Fitting a minibinder to a gammaproteobacterial cytoplasmic protein

How can a small helical protein cover a surface that mixes greasy side chains with charged ones? Burying hydrocarbon is favorable, but polar groups that lose their water need new partners. This is the problem a 63-residue minibinder meets at a mostly helical site on its target, a cytoplasmic protein from Gammaproteobacteria. All structures and outcomes here are computed predictions, untested in the laboratory.

Target sequence: MAWELESLSKCLSSNANWNVSIDGDCLSITDEDGLDAYVAISGDQILVETLLFATDTVTDVAALNEQILRTHQFVPLTTVAITAIEGQSYYMAFGALSARSTEDSVLLEVETLFANVPVLLQAYAEYLN

Starting binder: FEELHRRAEEQLARADPGDPPGVLIIEHLVQLLERADTYTDESVRRFIRAFAEAILAYYAARQ

Predicted starting complex, target first:
Amino acid sequence: MAWELESLSKCLSSNANWNVSIDGDCLSITDEDGLDAYVAISGDQILVETLLFATDTVTDVAALNEQILRTHQFVPLTTVAITAIEGQSYYMAFGALSARSTEDSVLLEVETLFANVPVLLQAYAEYLN
Amino acid sequence: FEELHRRAEEQLARADPGDPPGVLIIEHLVQLLERADTYTDESVRRFIRAFAEAILAYYAARQ
């Protein structure tokens, strides 16, 4: 199955709890709690991202980075990365799927990422100001 | 980890089969806690404990 932005939008809109819109070259999804995720097709991958917190809110960035590297393997279907937006760095919850993924796998990835966000925020809270 | 494992098993018994992310995450947590004592690094063990508590609190609030 080859995903395009319109077919991906239709798939993700099947979840009645989400508000899905096309925002330029990506999709914006807001869940029932007001969390935002962004979904993009990048070559042979579908990427799912949600911002967690700015690096500026972290007391010891090097310590948190090492802890993330040691522990992100325990988070199902989601990892944590740093990204830059308009010159500001953020930690983000991140997932990548093959573009050959089924509709069910795409839905599960996004659902799981949304569930992981509050858990990740709590689990790394000791590193925040 | 034994108390957290028991709590995770209780949560799995209450999980809604129609909520795939909840079932996936709780099943994963049960399996992680079964092997948690094999990790000797204290920072890793602290994460597993914090992660387990966060998951259990998250799903308890959504009963």

Each candidate mutates the baseline, meaning the best binder so far, and is compared with it.

1. Q: Binder Val44, in helix 3, rests against target Phe74. What comes of mutating Val44 to Ile?

A: Predicted binding is about the same, and the baseline stays. Ile44 still meets Phe74 while binder Ile48 loses that contact, so the extra carbon may only redistribute the packing.

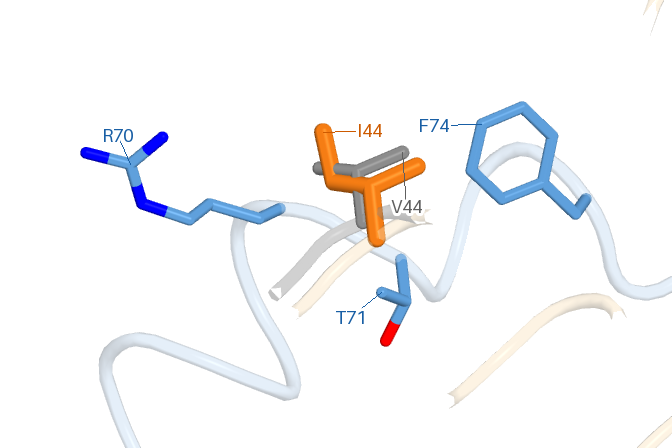
Val44 to Ile beside target Arg70, Thr71 and Phe74, with the old side chain gray, the new one orange and target residues blue. Only one of the repeated predictions is pictured each time, with dashes for its possible hydrogen bonds; only those that persist from model to model count as bonds in the text.

2. Q: Binder His28 hydrogen-bonds to the target's Phe74 backbone and touches Phe74 and Pro76. Ser43 hydrogen-bonds to target Gln67, and Ile55 meets target Val119. How do His28 to Asp, Ser43 to Gly and Ile55 to Thr fare together?

A: They give a comparable predicted binder and are not kept. Asp28 only grazes Pro76, as Thr55 does Val119, while Gly43 retains the backbone bond to Gln67. A new contact between binder Ile25 and Pro76 may offset the losses.

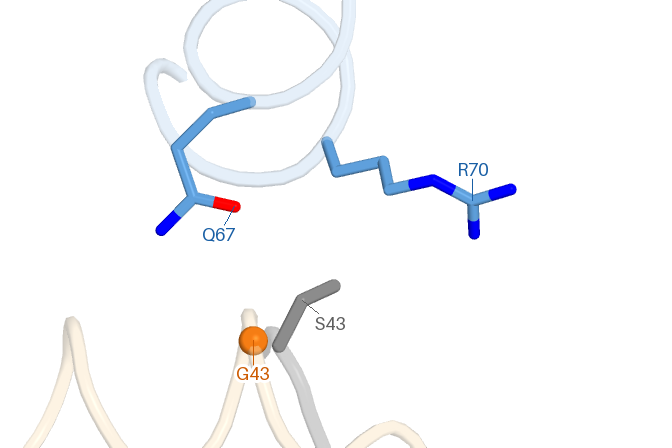
Ser43 to Gly near target Gln67 and Arg70.

3. Q: Binder Pro21, early in helix 2, lies against target Leu108 and Glu111. What does Pro21 to Asn do?

A: Predicted binding hardly changes, so proline stays. Asn21 keeps Glu111 and exchanges the Leu108 contact for a hydrogen bond to target Thr112, apparently an even trade.

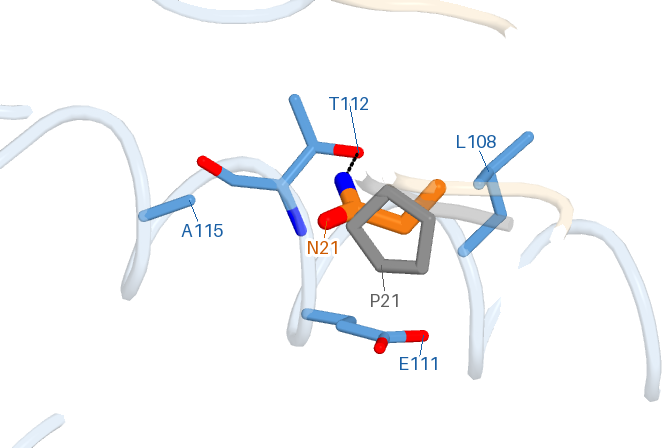
Pro21 to Asn near target Leu108, Glu111 and Thr112.

4. Q: Binder His28, in helix 2, engages target Phe74 and Pro76. What about His28 to Ser alone?

A: This is a better predicted binder and becomes the baseline. Ser28 keeps only Pro76, but binder Phe51 now reaches Phe74 and binder Val44 reaches target Arg70. The smaller residue probably permits packing worth more than the lost hydrogen bond.

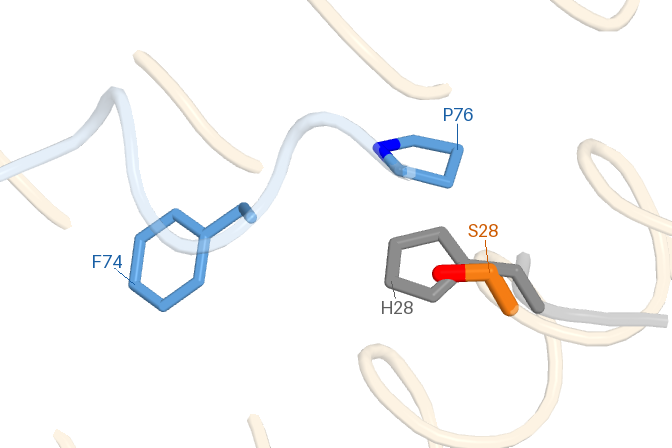
His28 to Ser beside target Phe74 and Pro76.

5. Q: In binder helix 3, Arg46 forms a salt bridge with target Glu126, Phe51 contacts target Phe74, Val75, Val119 and Ala123, and Ile55 also meets Val119. What follows from Arg46 to His, Phe51 to Val and Ile55 to Val?

A: A far poorer predicted binder results. His46 hydrogen-bonds to Glu126 and Val55 keeps Val119, but Val51 merely brushes Val119 and Ala123. Losing the large ring is a plausible cause, though no mutation is tested alone.

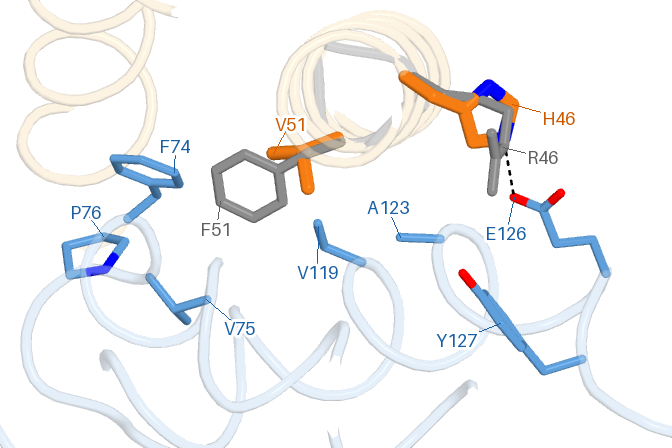
Phe51 to Val and Arg46 to His near target Phe74, Val119, Ala123 and Glu126.

6. Q: Binder Arg46, Ile48 and Ile55 contact target Glu126, Phe74 and Val119, respectively. How does a candidate with Arg46 to Pro, Ile48 to Asn and Ile55 to Phe compare?

A: It is a much poorer predicted binder. It cannot be placed reliably on the target, so there are no contacts to interpret. Proline may disrupt helix 3, asparagine may suit its greasy neighbor badly, and phenylalanine may crowd the interface.

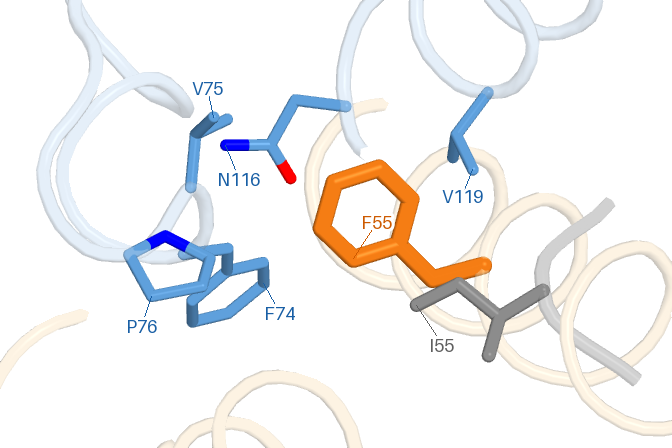
Ile55 to Phe near target Val75, Asn116 and Val119.

7. Q: Binder Leu32, in helix 2, leans on target Phe74. What is the effect of Leu32 to Ala?

A: Predicted binding is far poorer. Ala32 still touches Phe74, but binder Phe51 no longer does, suggesting that leucine's bulk supports the packing around the target ring.

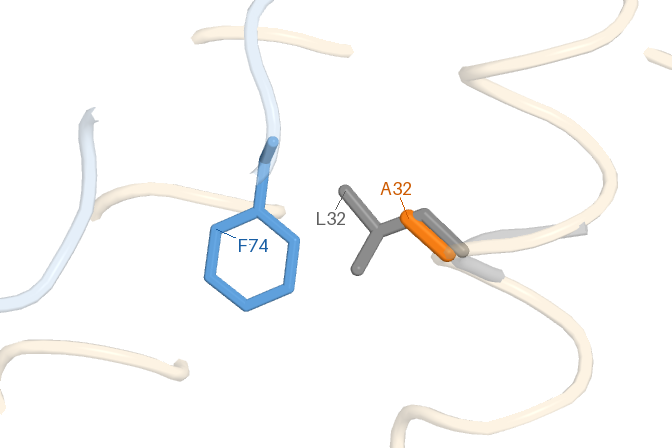
Leu32 to Ala beside target Phe74.

8. Q: Binder Pro21 still meets target Leu108 and Glu111. How does Pro21 to His fare?

A: The candidate is a poorer predicted binder. His21 touches only Glu111. Like asparagine it gives up Leu108, but it gains no hydrogen bond in return, which may explain the difference.

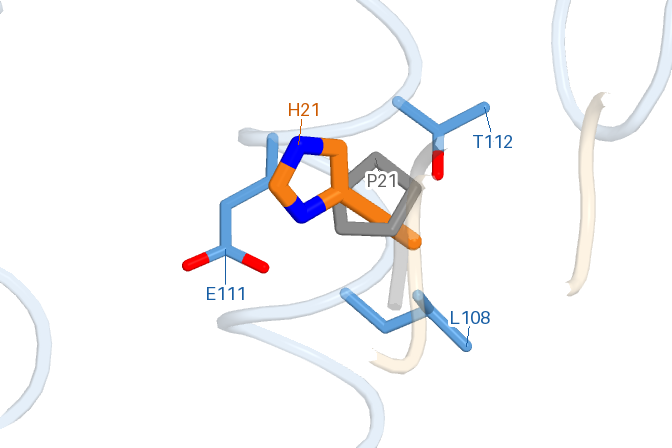
Pro21 to His near target Leu108, Glu111 and Thr112.

9. Q: Binder Pro21 and Leu24 share target Leu108, with Leu24 also touching target Leu77 and Thr112, while binder Phe51 spans target Phe74, Val75, Val119 and Ala123. What do Pro21 to Arg, Leu24 to Asn and Phe51 to Met produce?

A: They make a poorer predicted binder. Arg21 only skims the target, Asn24 keeps just Leu108, and Met51 retains all but Ala123. Thinner packing along helix 2 may be responsible, but the three effects cannot be separated.

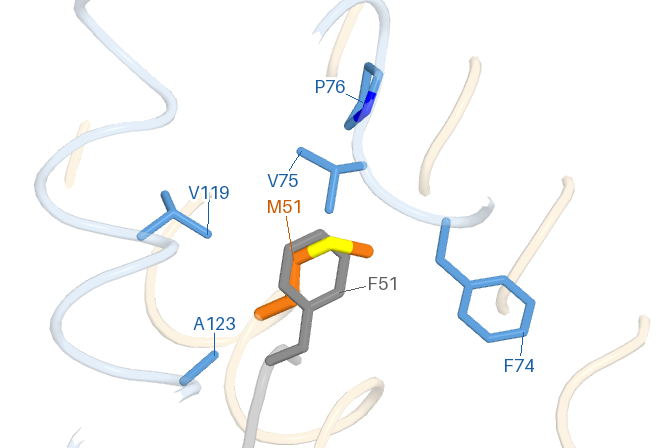
Phe51 to Met near target Phe74, Val75, Val119 and Ala123.

10. Q: Binder Glu2, in helix 1, has no lasting contact with the target. What happens with Glu2 to Pro?

A: The result is a better predicted binder and the new baseline. Pro2 makes no steady contact either, although binder Ile25, Val44 and Arg46 gain contacts with target Pro76, Thr71 and Tyr127, respectively. Proline is often comfortable at the start of a helix, but the contacts do not explain this distant effect.

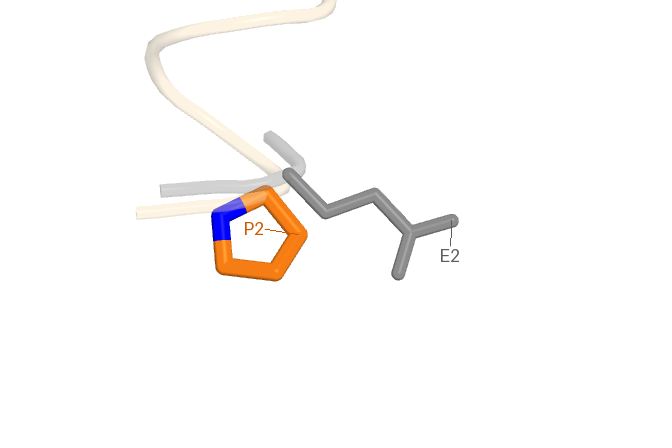
Glu2 to Pro, with no target residue close enough to draw.

11. Q: Binder Ala15 sits in a loop without a steady target partner, Pro21 touches target Leu108 and Glu111, and Ser43 hydrogen-bonds to target Gln67. What about Ala15 to Thr, Pro21 to Ala and Ser43 to Gly?

A: Together they give a better predicted binder, and all three enter the baseline. Thr15 stays unengaged, Ala21 meets target Glu111 and Thr112, and Gly43 keeps the backbone bond. Binder Pro20 and Leu24 pick up Leu108, so helix 2 may sit more snugly, though no single mutation can take the credit.

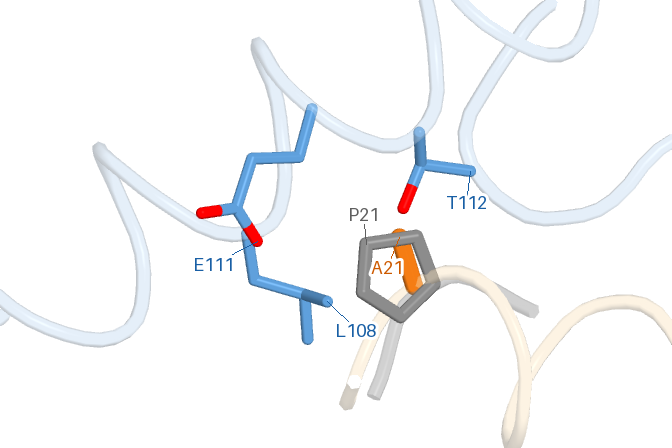
Pro21 to Ala near target Leu108, Glu111 and Thr112.

12. Q: Binder Phe47, in helix 3, sits among target Thr71, Phe74, Ala123 and Tyr124. What does Phe47 to Ser do?

A: It yields a far poorer predicted binder. The binder shifts, and Ser47 hydrogen-bonds to target Gln67 and Arg70. These polar bonds apparently cannot replace a ring filling a largely hydrophobic hollow.

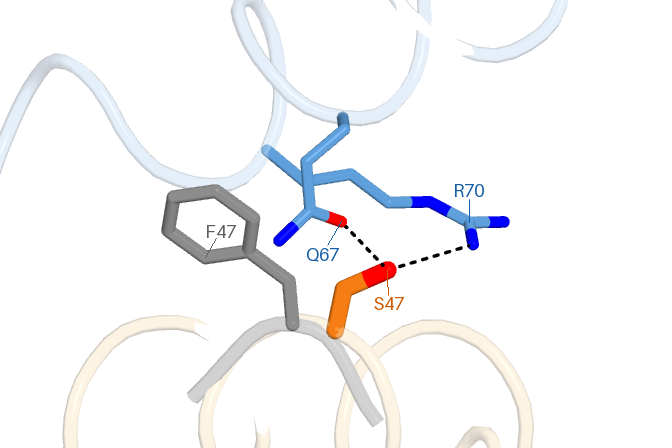
Phe47 to Ser near target Gln67 and Arg70, with the baseline laid onto the candidate's pose.

13. Q: Binder Ser28 touches target Pro76, Leu32 touches target Phe74, and Phe51 meets target Phe74, Val75 and Val119. How do Ser28 to Ala, Leu32 to Tyr and Phe51 to Tyr fare?

A: Predicted binding is poorer. Both tyrosines hydrogen-bond to the Phe74 backbone, but Tyr51 stops packing against that residue and Ala28 scarcely reaches Pro76. Accommodating two hydroxyls may cost more than their bonds return, though the alanine could also contribute.

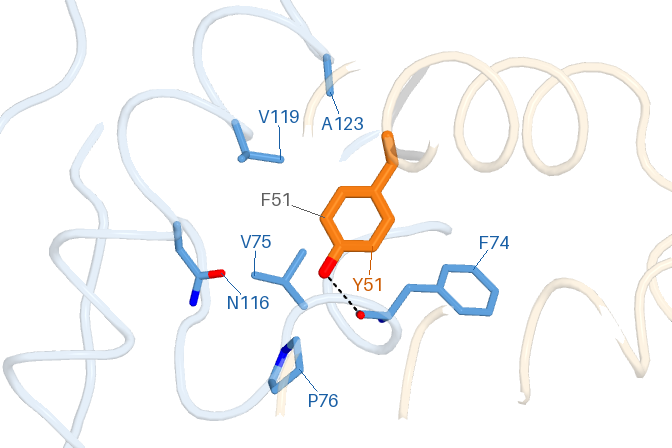
Phe51 to Tyr near target Phe74, Val75 and Val119.

14. Q: Binder Pro20 touches target Leu108, Phe47 occupies the hollow beside target Thr71, and Ala54 meets target Val119 and Gln122. What follows from Pro20 to Ile, Phe47 to Glu and Ala54 to Gly?

A: This candidate is a much poorer predicted binder. Ile20 keeps Leu108, Gly54 makes only glancing contacts, and Glu47 lies against target Gln67, near target Glu66. The vacated hollow and repulsion between like charges probably hurt, and glycine may loosen the helix.

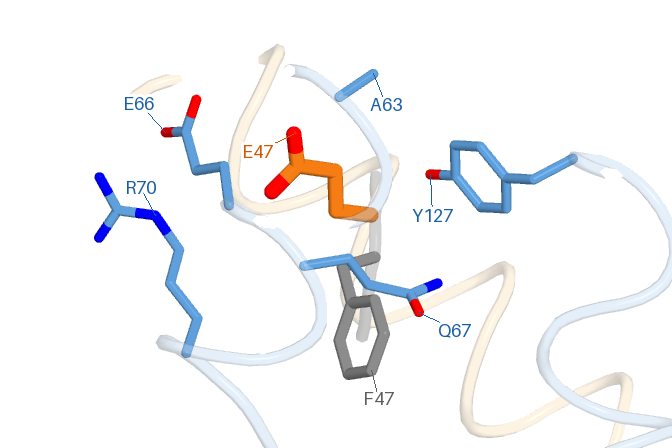
Phe47 to Glu near target Glu66, Gln67 and Arg70, with the baseline laid onto the candidate's pose.

15. Q: Binder Phe47 again starts against target Thr71, Phe74, Ala123 and Tyr124. What about Phe47 to Leu?

A: It is a roughly equal predicted binder, so the baseline stands. Leu47 contacts target Gln67, Thr71 and Tyr124, suggesting that hydrophobic bulk matters more here than aromaticity.

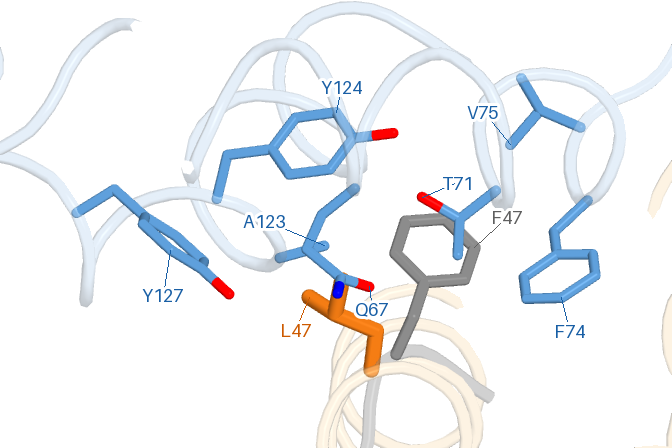
Phe47 to Leu near target Gln67, Thr71, Phe74 and Tyr124.

16. Q: Binder Ile25 touches target Thr112, while the binder's loop residue Tyr39 and its Phe47 both meet target Phe74. What do Ile25 to Thr, Tyr39 to Leu and Phe47 to Asn produce?

A: They give a far poorer predicted binder. The pose moves, Thr25 meets target Pro76, Leu39 has no steady partner, and Asn47 turns to target Gln67. This fits the other polar replacements of Phe47, although the accompanying mutations may share the blame.

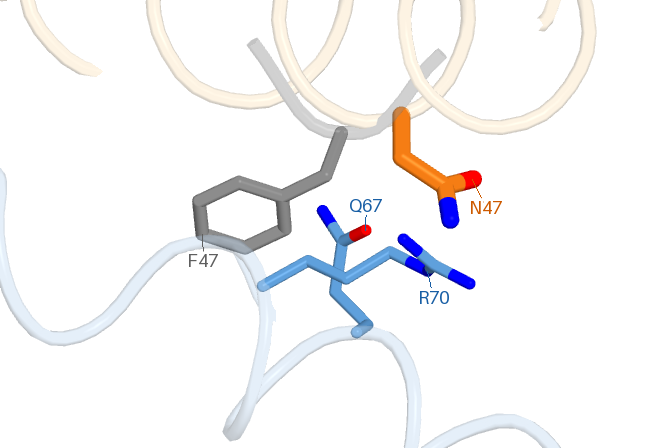
Phe47 to Asn near target Gln67 and Arg70, with the baseline laid onto the candidate's pose.

The best design overall is candidate 11, carrying Glu2 to Pro, Ala15 to Thr, Pro21 to Ala, His28 to Ser and Ser43 to Gly. It is a far better predicted binder than the start, with a confidently modelled interface.

Final binder: FPELHRRAEEQLARTDPGDPAGVLIIESLVQLLERADTYTDEGVRRFIRAFAEAILAYYAARQ

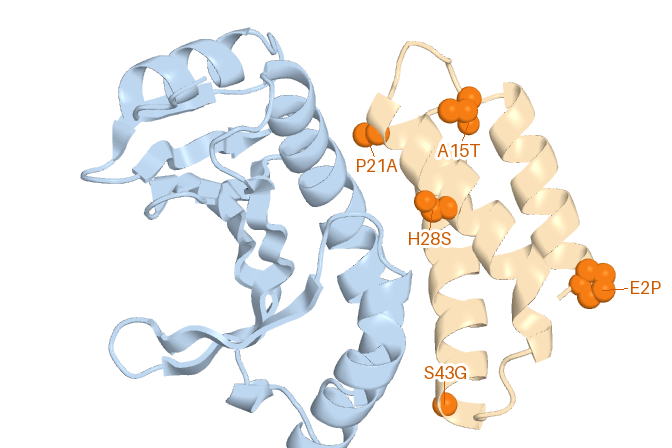
The final complex, with the target pale blue, the binder pale orange and side chains that differ from the start as orange spheres.

The predictions favor a hydrophobic binder face covering target Phe74, Val75, Val119 and Ala123. Leu32 and a bulky nonpolar residue at 47, Phe or Leu, carry this interface, probably with Phe51, which changes only alongside other mutations. At the rim, binder Arg46 and Arg62 pair with target Glu126 and Asp33. The predictions also favor a small serine at binder position 28, a compact residue at 21 and, for unclear reasons, proline at 2. They argue against shrinking Leu32 to alanine, placing large side chains at 21, or trading the packing at 47 for polar contacts.